The target was the CxxH/CxxC protein from Brevibacillus: MKNEDAKERTLRIQGKDVELQAGFPVVVSCMEDVEVAIDEYVDQYETAPDTFRRADVEDETVPHVCGECGGTGEIVLLKEKGM

The starting design was a minibinder of 75 residues: ESREERRERRLARLAGGDAAAEAYGDMLREPLARVAGRSPETITPESVVEMLRSMTPEEVKEVFRSYAEMNIRAA

Co-folded model of the target and the binder:
């Protein structure tokens, strides 16, 4: 079996498996910075991200802190495959 | 560069009609309608960027917050 990271990724969210679209990152923000996080996501990847509460994401590899300020991660931005 | 300056630069660039402008128009039409008190059918995707430019930073933040809240998925 290959040990390649992150080519195709599935996260567990509220007990369901969510398969991620390759080439699109997982980004975490606080509510204060969610505007900037969404703006940057759309600007760079030219698509609207899917949004989830960090509290619902059961995967420990997803950060618990905001990527903009380092404060509490509240919202997770990602792109689900097929969406 | 401040967050406001970054946002303004991106909104100006999006006014040129690129793929990101279409994404903004599609994603923010309903949240914007809610904040503005209008029916979503009265807002075209093309007009969304222009409407956002006329809003205060606090109003724009509310639109994005509304987007995030309206689109929070339970999986």
């Amino acid at each position: 079996m290959k040990n390649e990271d992150a080519k195709e990724r599935t996260l567990r969210i509220q007990g369901k498996d969510v398969e991620l679209q390759a080439g699109f990152p997982v980004v975490v923000s606080c509510m204060e910075d969610v505007e900037v996080a969404i703006d940057e996501y759309v600007d760079q990847y030219e698509t609207a991200p899917d949004t989830f509460r960090r509290a619902d994401v059961e995967d420990e590899t997803v950060p618990h802190v905001c990527g903009e300020c380092g404060g509490t991660g509240e919202i997770v931005l990602l792109k689900e495959k097929g969406m | 560069e401040s967050r406001e300056e970054r946002r303004e630069r991106r909104l100006a660039r999006l006014a040129g009609g690129d793929a990101a402008a279409e994404a903004y128009g599609d994603m923010l039409r309903e949240p914007l309608a809610r904040v503005a008190g209008r029916s979503p059918e009265t807002i075209t995707p093309e007009s969304v960027v222009e409407m956002l430019r006329s809003m205060t930073p606090e109003e724009v933040k509310e639109v994005f917050r509304s987007y995030a809240e309206m689109n929070i998925r339970a999986a």

The site centered on an acidic target helix, where E35, D39 and D43 lay among the nonpolar V34, V36, I38 and V42, and continued through a loop to a strand bearing T51, F52 and R53. The binder's first helix presented arginines to the acids, its second and fourth helices covered nonpolar surface, and its tail followed the strand. All structures and binding changes described here were computed, and none was measured.

The first design carried R73→W in the binder's tail. The arginine had formed a salt bridge with target E80, rested against F52 and shared a backbone hydrogen bond with T51. The substitution was predicted to weaken binding, so the starting design remained the baseline. The variant could not be placed reliably on the target; losing the charge pair may have cost more than a large aromatic ring could repay.

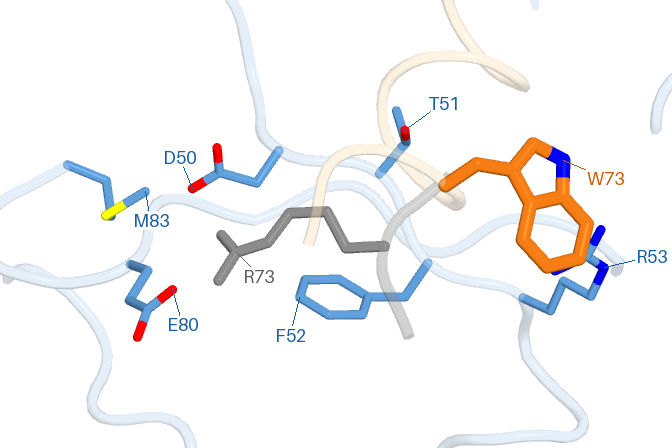
R73→W near target T51, F52 and E80, with the old side chain in gray, the new one in orange and target residues in blue. Here and below, any dashes link polar atoms that lie close in one sampled model; some don't hold up in repeat predictions, and the text doesn't count them.

A68→Q lengthened a fourth-helix residue that had sat against target V34. This design was predicted to bind worse. It yielded no dependable structure, but a spot that accommodated a methyl group plausibly had little room for a longer, polar amide.

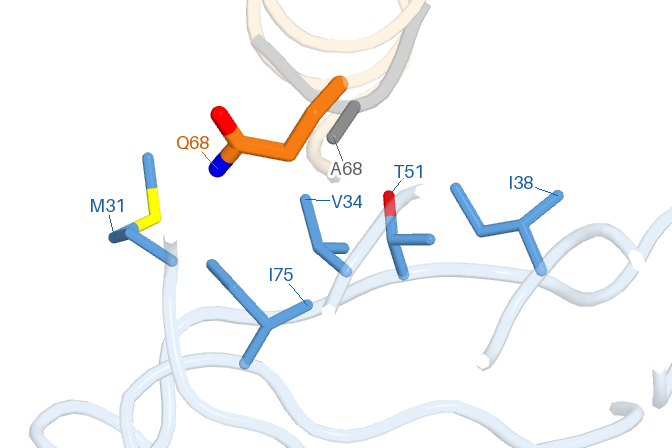
A68→Q beside target M31, V34 and I38.

R3→H replaced a first-helix arginine that had paired with target D33 and touched V36. The design was far superior by the score and became the baseline. H3 itself made no consistent contact. Elsewhere, binder R65 gained a salt bridge to target E32 and the binder's A68 backbone a hydrogen bond to target T51, while binder R6 and M27 lost contacts with target E40 and V42, respectively. The benefit may have come from this wider adjustment, since the local contacts did not explain it.

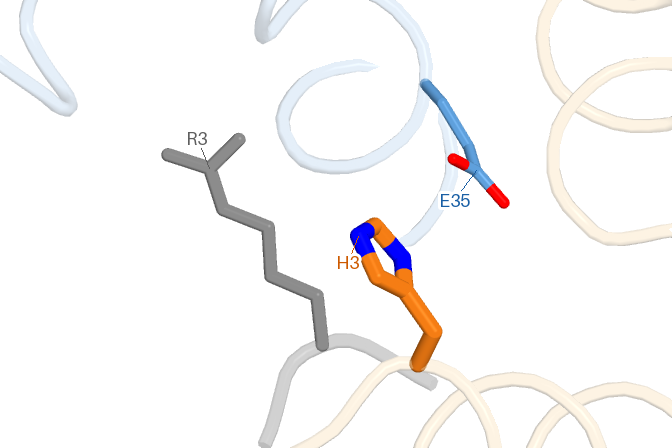
R3→H with target E35.

Next came R6→K + R9→K + K61→S + I72→M. On the target, R6 had touched V36, R9 had grazed D43, K61 had paired with E32, and I72 had met T51 and R53. Predicted binding weakened sharply, and the set was dropped. The new lysines made little or no contact, although S61 hydrogen-bonded to target E35 and M72 spread across target T51, F52, R53 and I75. The lost salt bridge might have mattered, but no single substitution could be blamed.

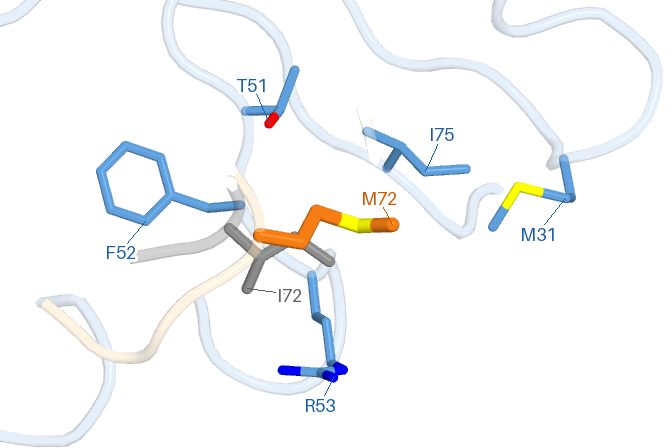
I72→M against target T51, F52, R53 and I75.

M51→I altered a third-helix residue that had no lasting contact with the target. Predicted binding was essentially unchanged, and the baseline kept its methionine. Isoleucine also stayed clear of the target, so this exchange of nonpolar side chains probably left the interface undisturbed.

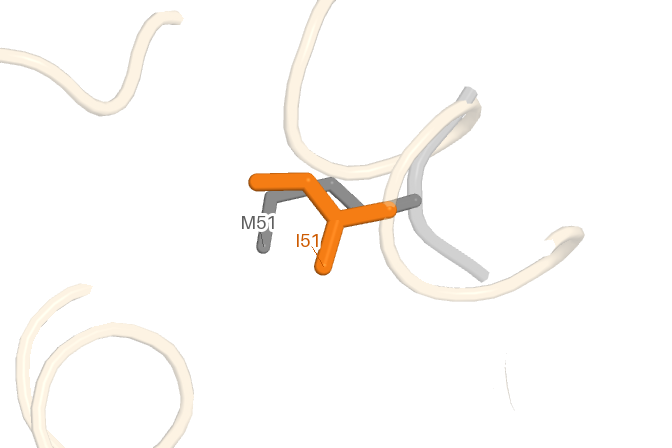
M51→I, with no target residue near enough to show.

In R9→H + Y24→T + M27→L + E69→W, the most engaged of the old residues was Y24, which had hydrogen-bonded to the side chain and backbone of target D39 and leaned on V42. Binder M27 had covered target I38 and A48, while R9 and E69 had only brushed target D43 and M31. The design was predicted to bind much worse. It adopted a different pose, with W69 against target V34 and E35 and the other new residues disengaged. Threonine retains a hydroxyl but lacks tyrosine's reach, which may have helped loosen the second helix's hold.

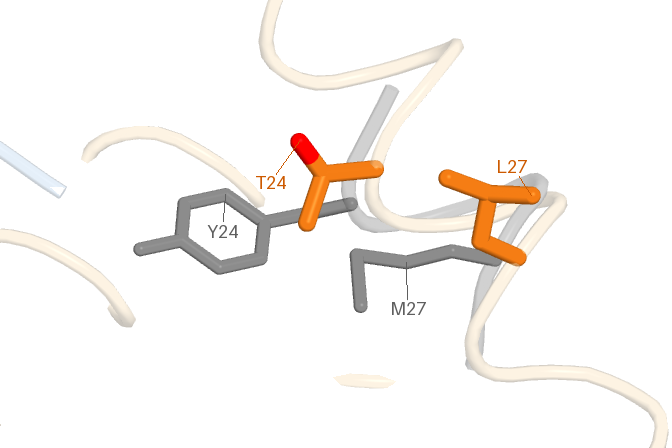
Y24→T + M27→L, with no target residue within drawing range.

H3→R + R6→M + K61→Q + A75→E changed both ends of the binder. H3 had lacked a regular partner, R6 had touched target V36, K61 had paired with target E32, and A75 had skimmed target I13, Q14 and K16. The combination was predicted to strengthen binding and became the baseline. The restored R3 regained target D33 and V36, M6 lay across target E35, V36 and D39, Q61 hydrogen-bonded to the target's E32 backbone, and E75 just reached target Q14. Binder R7 also gained a salt bridge to target E35.

Methionine can cover the carbon portions of acidic side chains as well as a neighboring valine, which may have suited this spot. Still, the credit belonged to the whole set. Removing R3 had helped earlier, so either its value depended on its neighbors or the other substitutions outweighed its return.

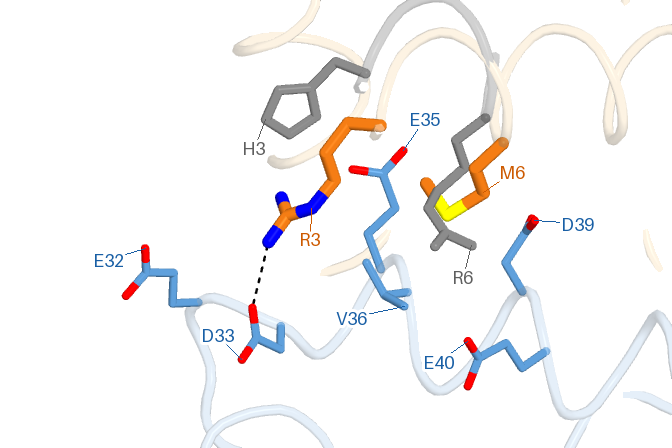
H3→R + R6→M along target D33, E35, V36 and D39.

The next design combined A19→S + Y24→F + Q61→M + I72→L. A19 had touched target E46, Y24 and Q61 had hydrogen-bonded to target D39 and E32, respectively, and I72 had lain along the target strand. By the score, it was far inferior. F24 kept its contact with target V42 and L72 stayed on the strand, but S19 disengaged and M61 made only glancing contacts. Binder R13 also lost its salt bridge to target E46. Removing the hydrogen-bonding groups at positions 24 and 61 was a plausible cause, though neither change was tested alone.

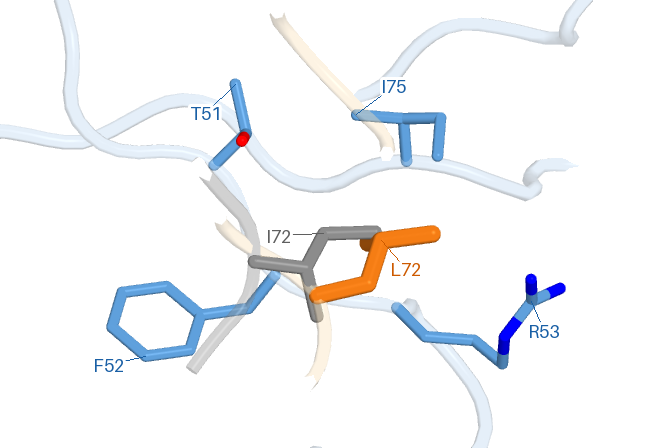
I72→L beside target T51, F52, R53 and I75.

E75→D shortened the binder's terminal residue, which had been in faint contact with target Q14. The design was predicted to bind about equally well, and E75 was retained. D75 made a backbone hydrogen bond to target Q14, but such a bond at a presumably mobile chain end may be worth little.

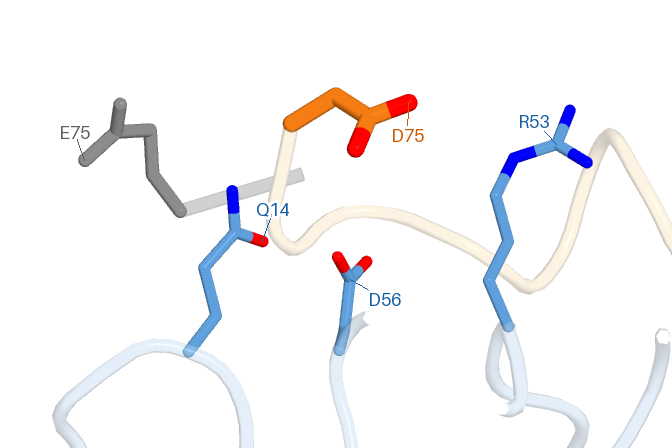
E75→D near target Q14, R53 and D56.

R3→D + M6→K + Y24→W + V60→Y changed residues around the acidic helix. On the target, R3 had paired with D33, M6 had covered E35, V36 and D39, Y24 had held D39 and V42, and V60 had grazed E35. The set was predicted to weaken binding greatly, and no trustworthy pose emerged. Aspartate might have repelled target D33, and tryptophan might have fitted the tyrosine's place poorly, but these effects could not be separated.

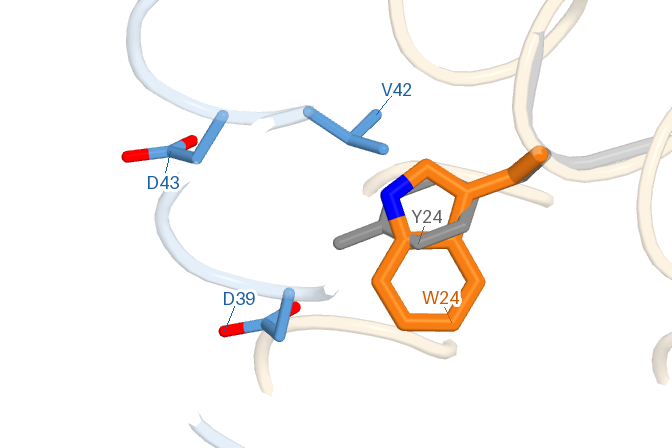
Y24→W with target D39, V42 and D43.

Another design carried R7→K + A20→Q + M27→E + F64→L. R7 had paired with target E35 and A20 had touched target E46, while M27 and F64 had both pressed against target I38. It was predicted to bind far worse, and its placement was uncertain. One suspect was E27, which put a negative charge at a nonpolar patch on an already acidic target. The loss of the ring at binder position 64 was another.

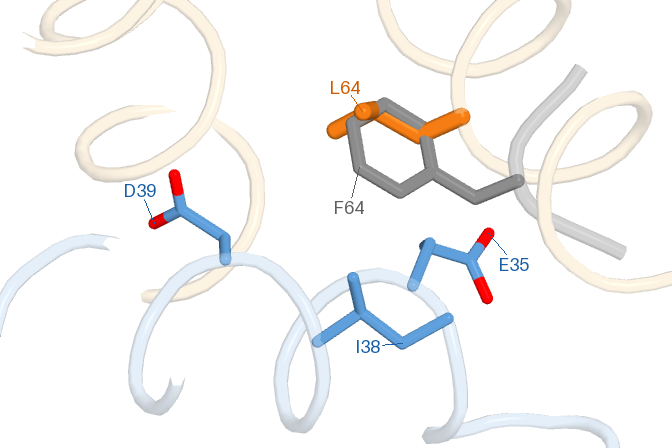
F64→L with target E35, I38 and D39.

A19→H enlarged a second-helix residue that had rested against target E46. The result was inferior by the score. Histidine still reached E46, but neighboring binder A20 no longer did, and binder R65 and I72 lost a hydrogen bond to target M31 and a contact with target T51, respectively. The bulkier ring probably disturbed a close fit without adding a useful interaction.

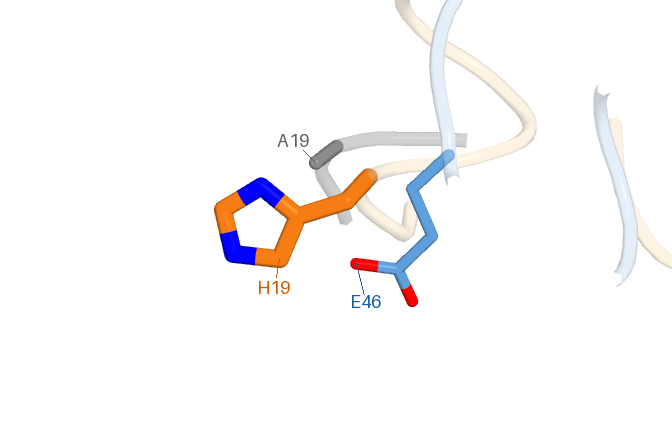
A19→H next to target E46.

F64→M exchanged the fourth-helix ring that had lain against target E35 and I38 for a flexible nonpolar chain. Binding was predicted to weaken greatly. M64 touched the same residues, yet the binder's first helix lost interactions, including R7's salt bridge to target E35 and R13's hydrogen bond to the target's D43 backbone. This suggested that the broad, rigid ring helped seat the whole binder in a way that hydrophobicity alone could not.

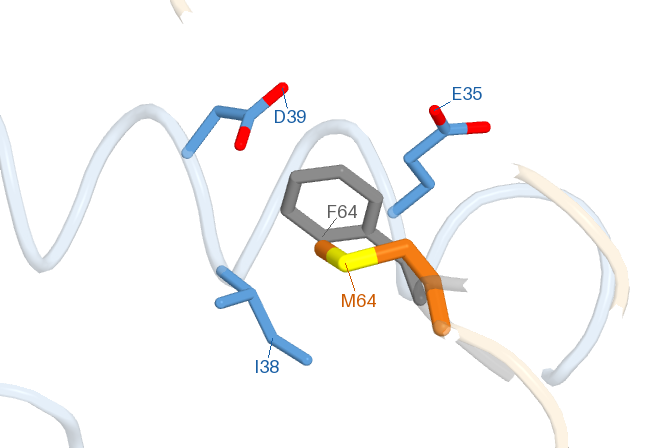
F64→M against target E35, I38 and D39.

F64→R put a positive charge in place of the same ring, next to target E35 and I38. This design was predicted to bind much worse and gave no reliable complex. Despite the nearby acids, arginine was probably a poor cover for I38, since shielding its charge from water is costly. Together with the methionine result, this pointed to a preference for phenylalanine's shape and nonpolar surface.

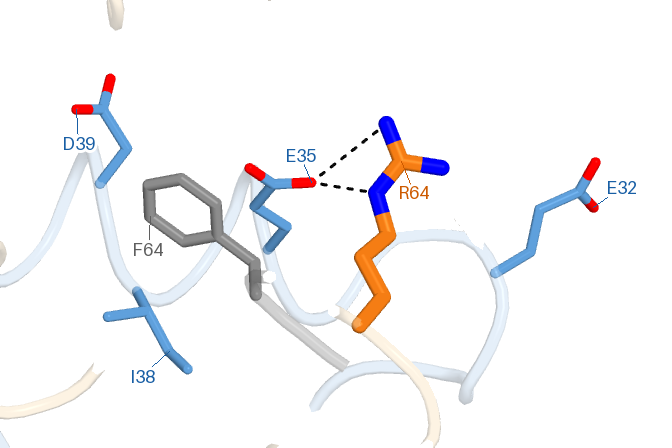
F64→R among target E32, E35, I38 and D39.

R13→G removed a first-helix side chain that had formed salt bridges with target D43 and E46 and a hydrogen bond to the D43 backbone. The design was far inferior by the score. Glycine made no stable contact, and binder M6 drew away from target E35 and D39, although binder M27 and N71 gained contacts. The missing charge pairs were the likely cause, perhaps compounded by glycine's tendency to destabilize helices.

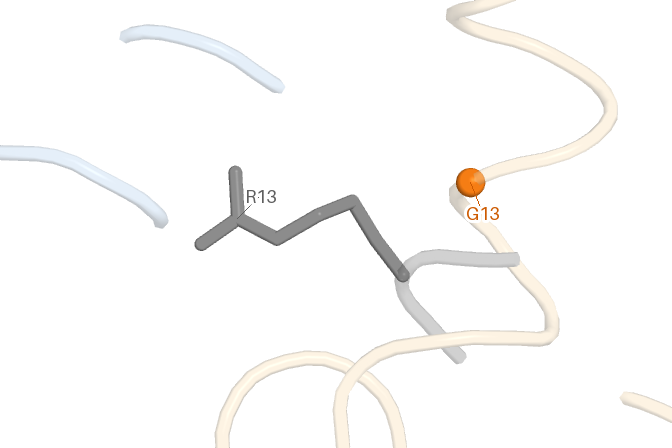
R13→G, with no target residue close enough to appear.

Y67→I replaced a fourth-helix tyrosine that had touched target I38 and hydrogen-bonded to the target's P49 backbone. The substitution was predicted to weaken binding. Isoleucine kept the I38 contact but not the hydrogen bond. The pose shifted, creating some contacts while breaking salt bridges from binder R7 and R13 to target E35 and E46. Tyrosine apparently helped set the binder's position by spanning the target's helix and loop.

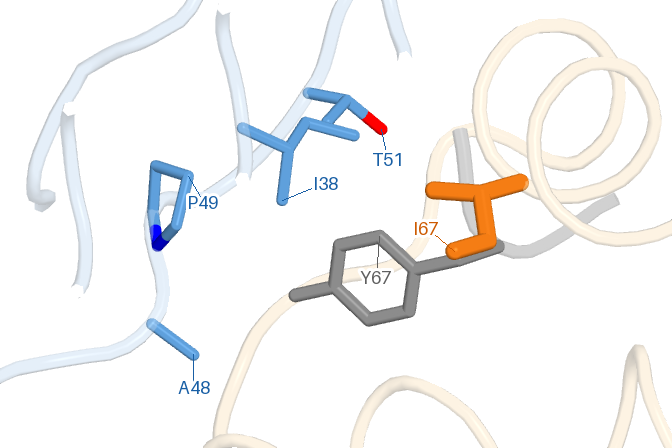
Y67→I near target I38, A48, P49 and T51.

Y24→K placed an amine where the tyrosine had hydrogen-bonded to target D39 and covered D39 and V42. The design was predicted to bind far worse. K24 did form salt bridges with target D39 and D43 and still touched V42, but the bond to the D39 backbone disappeared, and binder M6 and R13 lost contacts. Complementary charge on a flexible chain seemed a poor replacement for a ring holding a hydroxyl in position.

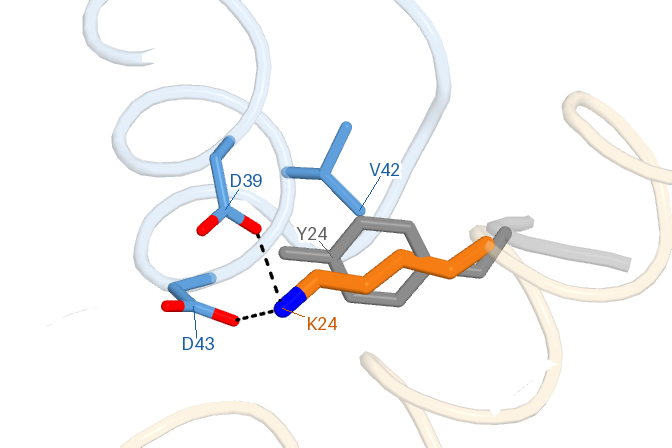
Y24→K facing target D39, V42 and D43.

I72→F enlarged the tail residue that had lain across target T51, F52 and R53. Predicted binding stayed about level, so isoleucine was kept. Phenylalanine preserved those contacts and also reached target I75, suggesting that this surface had room for a larger nonpolar group but offered little reward for it.

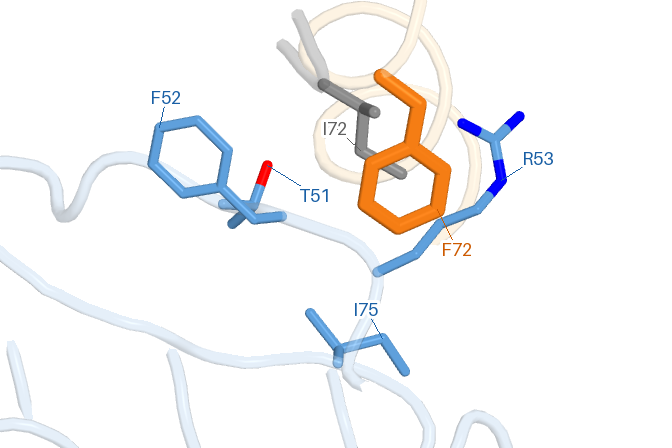
I72→F over target T51, F52, R53 and I75.

The best design overall was the baseline produced by H3→R + R6→M + K61→Q + A75→E. Because position 3 had reverted, it differed from the start only by R6→M + K61→Q + A75→E. It was predicted to bind far better than the starting design, and its interface was modelled with confidence.

Its sequence was: ESREEMRERRLARLAGGDAAAEAYGDMLREPLARVAGRSPETITPESVVEMLRSMTPEEVQEVFRSYAEMNIRAE

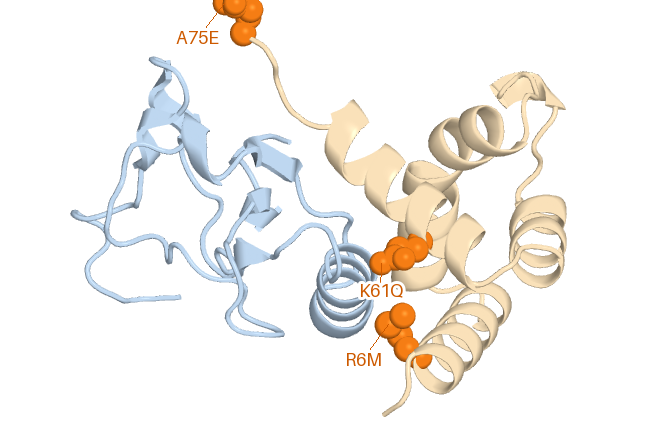
The whole final complex, with the target in pale blue, the binder in pale orange and the side chains that differ from the start as orange spheres.

Taken together, the predictions favored a binder that combined positive charge with closely fitted aromatic rings. Single substitutions gave the strongest support to binder F64 against target E35 and I38, Y24 at target D39 and V42, and R13 between target D43 and E46. Binder Y67, reaching from target I38 to the P49 backbone, also mattered, as did R73 in the starting design. Binder R3, R7 and R10 supplied further salt bridges and M27 covered target I38 and A48, while M6, Q61 and E75 were supported only as part of a group.

The predictions also favored small side chains at binder positions 19 and 68, and tolerated chemically similar replacements at 51, 72 and 75. They argued against removing the side chain of R13, giving up the tyrosines, or trading the rings at 24 and 64 for flexible chains, even positively charged ones beside the target's acids.